# Substitutions in a minibinder against a sulfur carrier protein

The target is the molybdopterin synthase sulfur carrier subunit of a Thermanaeromonas species, or possibly one domain of that protein. The site spans several strands and nearby loops, including the C-terminal tail.

Target sequence: MEVKVSTILDLAQFLGTSELTVSVPAKATVMNVLEAVRELTGRDVREKIIAPETGDLKSFIRVFVEGRDVRFLQGLATPVNPGDTVLILPPAAGG

Starting binder, 77 residues: DDDEEKMSEMIDYAIRLILRLLEQGGGDPEKIRDEVIKEVKKRAPDLDKKILKKLLEIVKSIVKQMVKGYRREKAAQ

Modelled complex:
């Protein structure tokens, strides 16, 4: 199934685009979407947004699935549906 | 980081305001965006110009997706 990924600022610069579409398995999560972004682009956005010591999103990173903040859902394990948009936002104050 | 904590609080405020405006009738996405930007700027009168620009870009993206998500949810009812 196809899922859209949208981002801005330093993350869009890192990925070389502010928007892309990825193909994921039928029962995919946000983590599967991030894996698919690496497969498509060769750029691993997880390095920018996941804390390696915990496996959770870094402080002040925000991820939305269809307008819902995943912190109030299942985090990186939040399921995605066909045609969903995953919005990934960098910190505002970072330099 | 104190600056990032402040920005995170501003973004949380913006999200709550978006939800409130959507509940009040859902309105025009551009009107919601403009109202949220106005209220965020009022809360951050002394914010560094570069940080404010980044904050507003983040807020605009959130408005766009939350309004889109709200509309899709309502259409499914």
């Amino acid at each position: 199934m196809e899922v859209k990924v949208s981002t801005i600022l330093d993350l869009a610069q890192f990925l070389g685009t502010s928007e892309l579409t990825v193909s994921v398995p039928a029962k995919a999560t946000v983590m599967n979407v991030l894996e698919a972004v690496r497969e498509l682009t060769g750029r691993d956005v997880r390095e920018k947004i996941i804390a390696p010591e915990t496996g959770d999103l870094k402080s002040f990173i925000r991820v939305f699935v269809e307008g819902r903040d995943v912190r109030f859902l299942q985090g990186l394990a939040t399921p995605v549906n066909p045609g969903d948009t995953v919005l990934i936002l960098p910190p505002a104050a970072g330099g | 980081d104190d600056d990032e904590e402040k920005m995170s609080e501003m973004i949380d405020y913006a999200i709550r305001l978006i939800l409130r405006l959507l509940e009040q009738g859902g309105g025009d996405p551009e009107k919601i965006r403009d109202e949220v930007i106005k209220e965020v700027k009022k809360r951050a009168p002394d914010l560094d110009k570069k940080i404010l620009k980044k904050l507003l870009e983040i807020v605009k993206s959130i408005v766009k997706q939350m309004v889109k998500g709200y509309r899709r949810e309502k259409a499914a009812q």

All structures and binding effects here are computed estimates that await experimental confirmation. Each round alters the template, the best design so far, and is compared with it. Residues belong to the binder unless called the target's.

## Round 1: E5L, S8D, E73R

Is predicted binding tighter or looser after these substitutions? Neither, really, so the template stays. D8 turns serine's side-chain hydrogen bond to target R62 into a salt bridge, and L5 rests against target F60. R73 reaches the backbone of target E66 but replaces a salt bridge to target R68 with a like-charge pairing. Gains and losses may cancel.

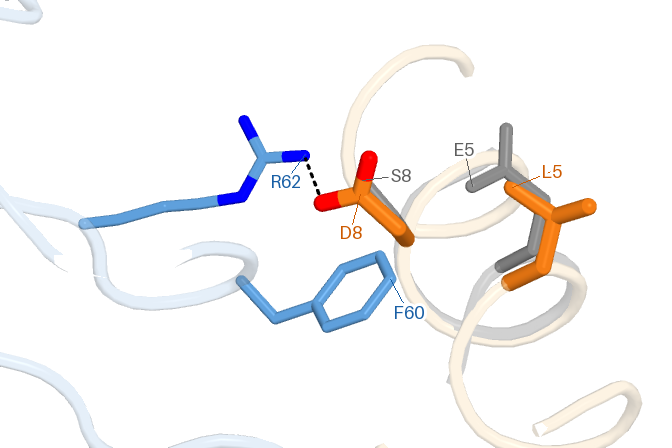
S8D and E5L beside target F60 and R62, with old side chains gray, new ones orange and target residues blue. Each close-up shows one of several predicted models, with close polar atoms joined by dashes; the text follows the consensus of the predictions, so the two can differ.

## Round 2: E5M, I62Y, Q65T

Does this set raise predicted binding? No, it lowers it sharply, and no reliable pose emerges. In the template, I62 sits against target F64 and L89, where tyrosine may be too bulky, though the other substitutions could share the blame.

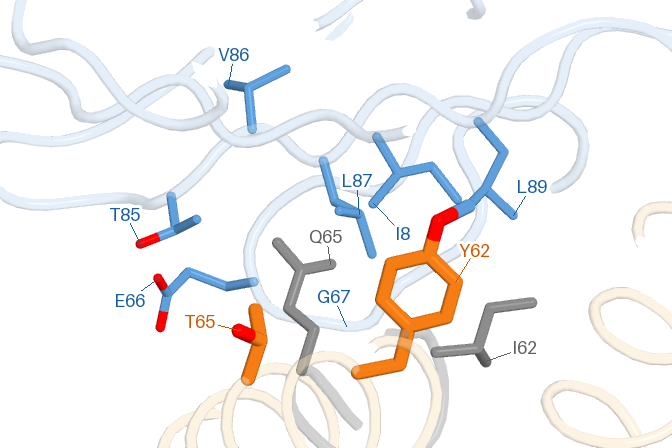
Q65T and I62Y near target G67, T85, L87 and L89.

## Round 3: E4M, Q65V, M66S

Is modelled binding enhanced in this variant? No, it is greatly diminished. M4 and V65 still touch the target, but their nonpolar side chains lose the hydrogen bonds of E4 to the backbone of target A92, A93 and G94, and of Q65 to that of target G67 and T85. The small S66 only grazes target G67. This variant alone cannot show which of these losses matter.

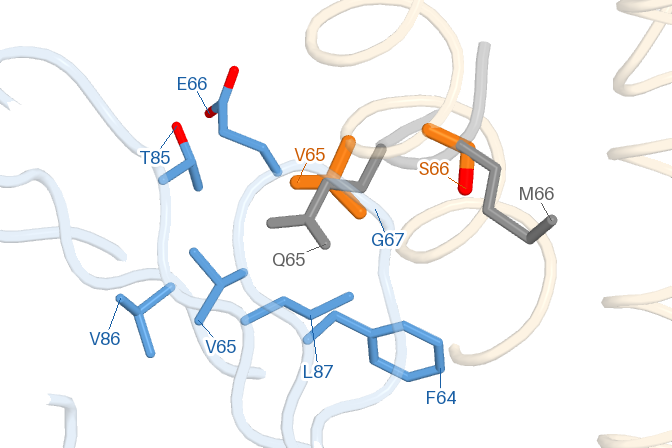
Q65V and M66S near target F64, G67, T85 and L87.

## Round 4: Q65Y, G69N, R72N

Is predicted binding preserved, improved or reduced? Much reduced. The binder cannot be placed with confidence, so the cause is uncertain, but neutral asparagine cannot keep the salt bridge from R72 to target E66.

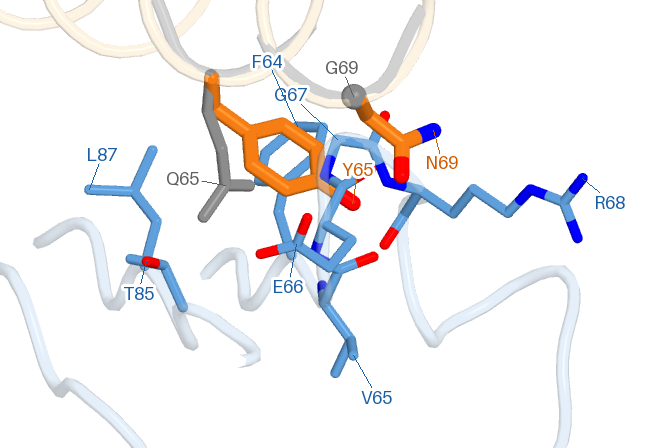
Q65Y and G69N laid onto the earlier pose, near target E66, G67 and L87.

## Round 5: E4L, S8A, D12P

Do these substitutions help or harm computed binding? They harm it badly, leaving no dependable pose. They remove the polar side chains that hold the target's tail and its R62, and proline may also distort the binder's first helix.

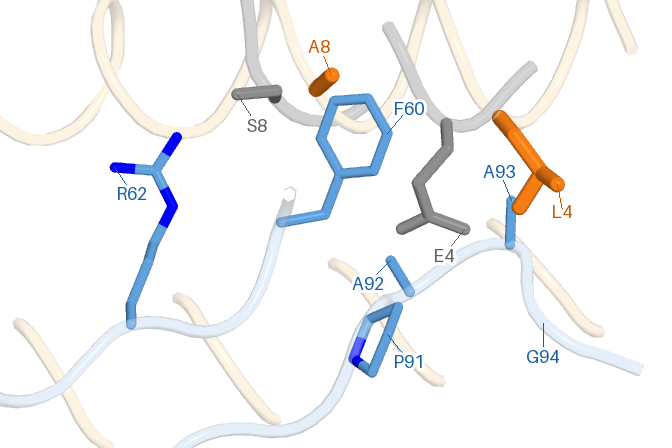
E4L and S8A laid onto the earlier pose, near target F60, R62 and A93.

## Round 6: D12Y, L55M, G69Y

Should we expect tighter or looser binding? Far looser. The salt bridge from D12 to target R62 is gone and the binder sits differently, with Y12 against target F64, G67 and L87, and Y69 against target L9. The original arrangement may not accommodate these rings.

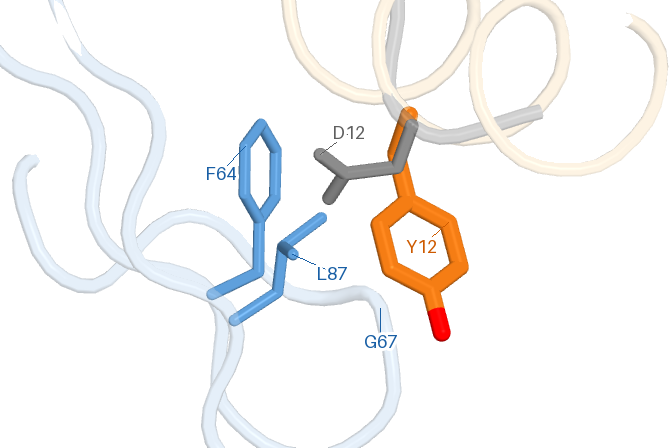
D12Y near target F64, G67 and L87, with the old binder laid onto the new pose.

## Round 7: E4M, E5K, K68R

Does predicted affinity rise with this set? No, it falls steeply, and the pose is uncertain. Methionine cannot reproduce the hydrogen bonds from E4 to the target's tail, a possible cause that this combination does not isolate.

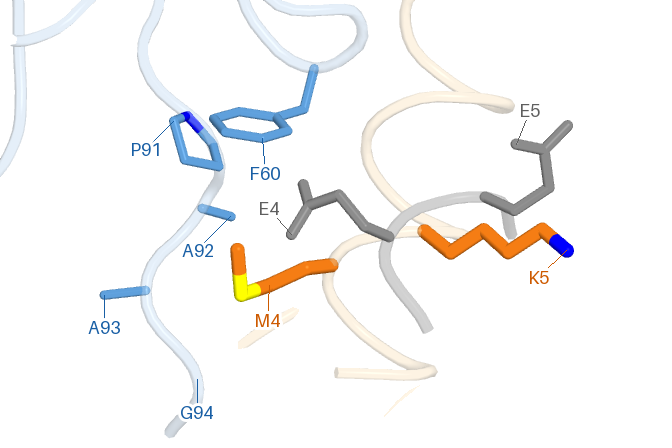
E4M and E5K near target F60 and P91 through G94.

## Round 8: E4V, L55V, S61M

Does this variant enhance modelled binding? No, it diminishes it greatly. Without a trustworthy pose, the reasons are tentative: valine lacks the carboxylate of E4, and methionine may crowd target L87 where the small S61 fits.

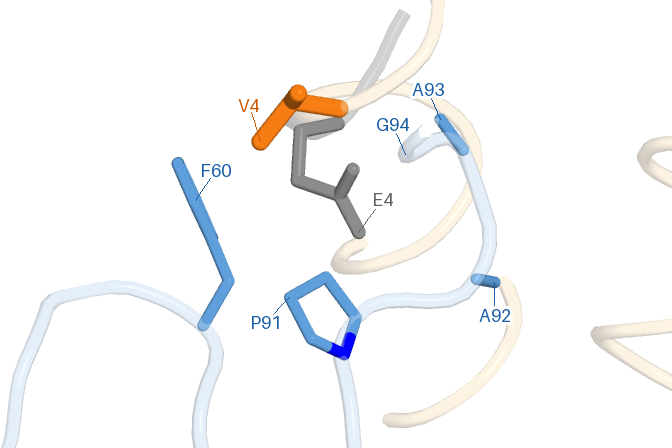
E4V laid onto the earlier pose, near target F60 and P91 through G94.

## Round 9: E4M, Q65V, R72K

Is computed binding preserved, improved or reduced here? Reduced. K72 keeps the salt bridge to target E66, and V65 meets target F64. Positions 4 and 65 both lose their hydrogen bonds to the target's backbone, and the weaker hold of M4 on the tail is a plausible source of the cost.

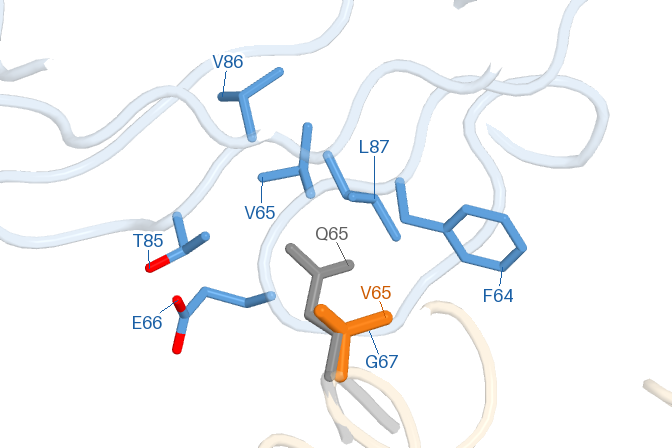
Q65V near target F64, G67, T85 and L87.

## Round 10: S8E, L55I, E57D

Do these changes help or harm predicted binding? They harm it severely, and no pose is firm enough to explain why. Glutamate may be too long for the space S8 occupies beside target F60 and R62.

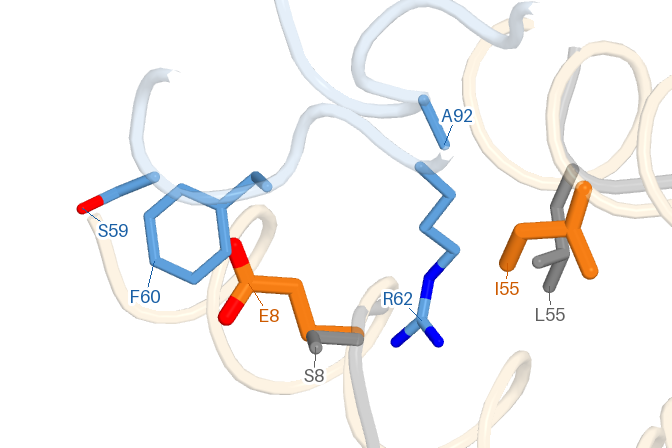
S8E and L55I laid onto the earlier pose, near target F60, R62 and A92.

## Round 11: E4M, E57Q, R72K

Is the modelled complex tighter or looser? Looser. K72 still pairs with target E66, but Q57 draws back from target I8 and L9, and M4 lies against the target's tail without hydrogen bonding to it. Every variant lacking E4 has fared worse, which suggests that nonpolar contact alone is insufficient there.

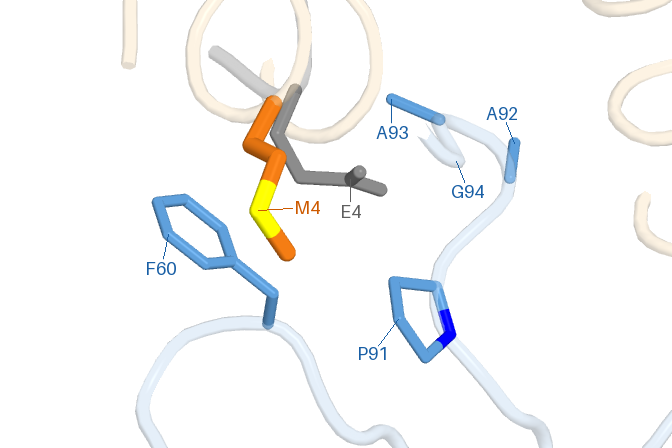
E4M near target F60 and P91 through G94.

## Round 12: S8D, Q65V, E73R

Does this combination raise predicted binding? It does, and all three substitutions enter the template. D8 forms a salt bridge with target R62, and R73 hydrogen bonds to the backbone of target E66 despite the nearby charge of target R68. V65 gives up glutamine's hydrogen bonds and settles against target F64, G67 and L87.

Round 1 shares S8D and E73R without a gain, hinting that valine suits this hydrophobic patch, but E5L clouds that comparison. The earlier Q65V variants also lack E4, which may explain their losses.

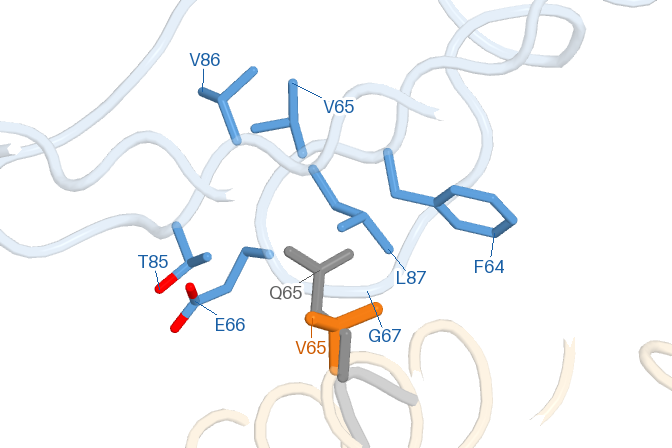
Q65V beside target F64, G67, T85 and L87.

## Round 13: M7Y, V65Q, K68Q

Is predicted binding enhanced over the new template? No, it is essentially unaltered, and nothing is kept. Q65 regains its hydrogen bonds, Y7 touches target A93 as well as A92, and Q68 removes a like charge near target K4. These contacts do not explain the flat result, which cautions against crediting V65 alone for round 12.

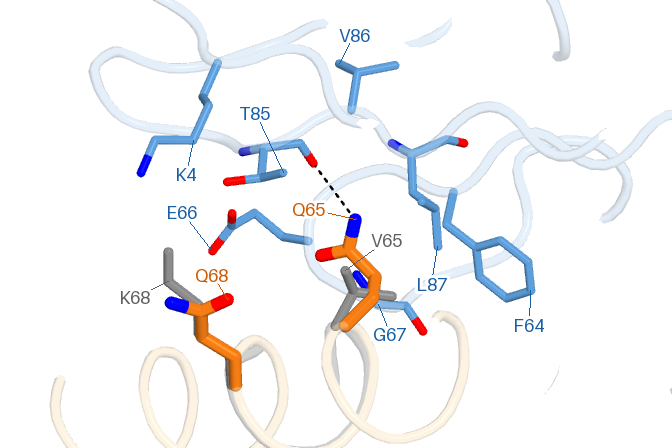
V65Q and K68Q near target K4, G67 and T85.

## Round 14: I15V, I62V, R72H

Is expected affinity preserved, improved or reduced? Greatly reduced. Both valines touch target F64, but the shorter V62 no longer reaches target L89. H72 offers target E66 a hydrogen bond in place of a salt bridge. Either loss could matter.

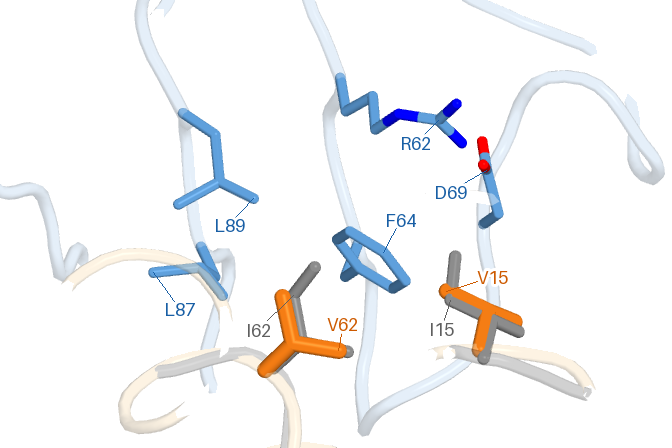
I62V and I15V near target F64, L87 and L89.

## Round 15: L55Q, K68A, R73K

Does this set help or harm modelled binding? It harms it considerably. Q55 loses leucine's contact with target A92, and K73 loses arginine's hydrogen bond to the backbone of target E66. E4 also loses its hydrogen bonds to target A93 and G94, so a loosened hold on the tail may contribute.

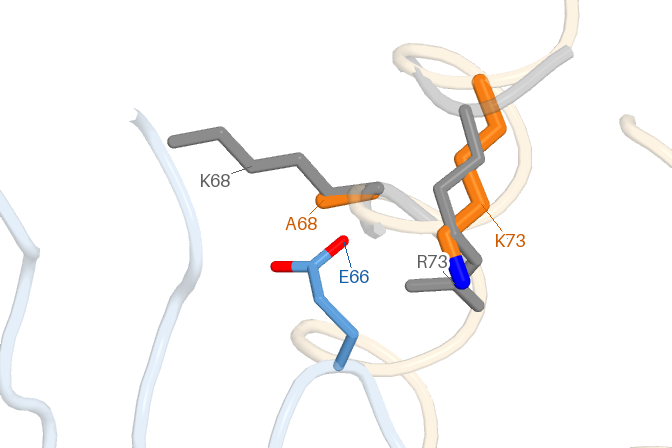
R73K and K68A near target E66, with the old binder laid onto the new pose.

## Round 16: I51L, K54N, R72K

Is binding predicted to tighten or loosen? It tightens, and the template takes all three substitutions. N54 keeps lysine's contacts with target L9 and A92 and adds a hydrogen bond to the latter's backbone, which E4 also engages again. L51 still touches target A93, and K72 still pairs with target E66. A better hold on the tail is the likely reason, although no substitution is tested alone.

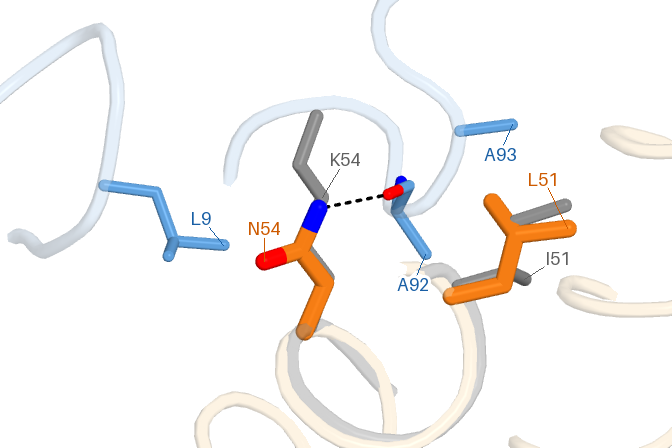
K54N and I51L near target L9, A92 and A93.

## Round 17: E5P, I15V, E57D

Do these substitutions raise computed binding? No, it is flat, and the template stays. P5 keeps the contact with target F60, position 15 remains marginal, and the shorter D57 only brushes target I8 and L9. This tolerance suggests that E57D and I15V are not the main problems in rounds 10 and 14.

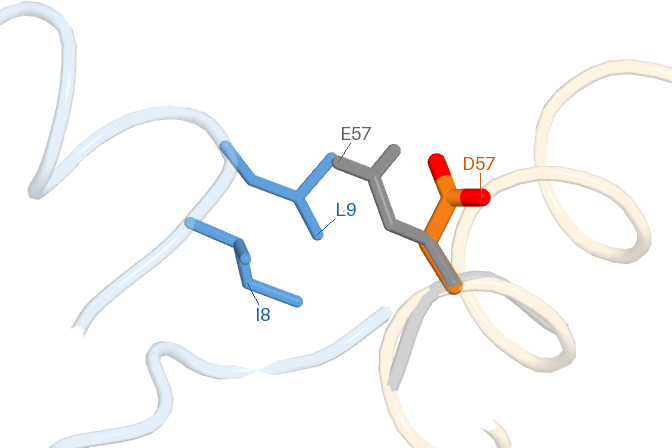
E57D near target I8 and L9.

## The resulting design

The best design comes from round 16. It carries S8D, I51L, K54N, Q65V, R72K and E73R, has a confidently modelled interface, and is predicted to bind far better than the start.

Final sequence: DDDEEKMDEMIDYAIRLILRLLEQGGGDPEKIRDEVIKEVKKRAPDLDKKLLKNLLEIVKSIVKVMVKGYRKRKAAQ

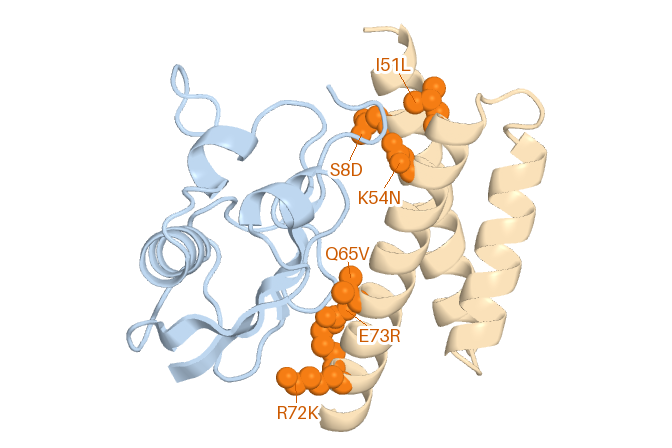
The final complex, with the target pale blue, the binder pale orange and side chains that differ from the start as orange spheres.

## What this target wants

The predictions favor polar side chains that hydrogen bond to the backbone of the target's tail: glutamate at binder position 4 and asparagine at 54. They also favor aspartates at 8 and 12 facing target R62, and lysine or arginine at 72 facing target E66.

Hydrophobic contacts complete the modelled interface, with I58 against target I8 and L9, and I62 against target F64 and L89. Position 65 accepts valine or glutamine, while arginine at 73 can reach the target's backbone.

Because substitutions come in groups, the warnings are inferences. The predictions disfavor nonpolar residues at 4, losing the charge at 12 or 72, enlarging or shortening I62, and replacing L55 or G69.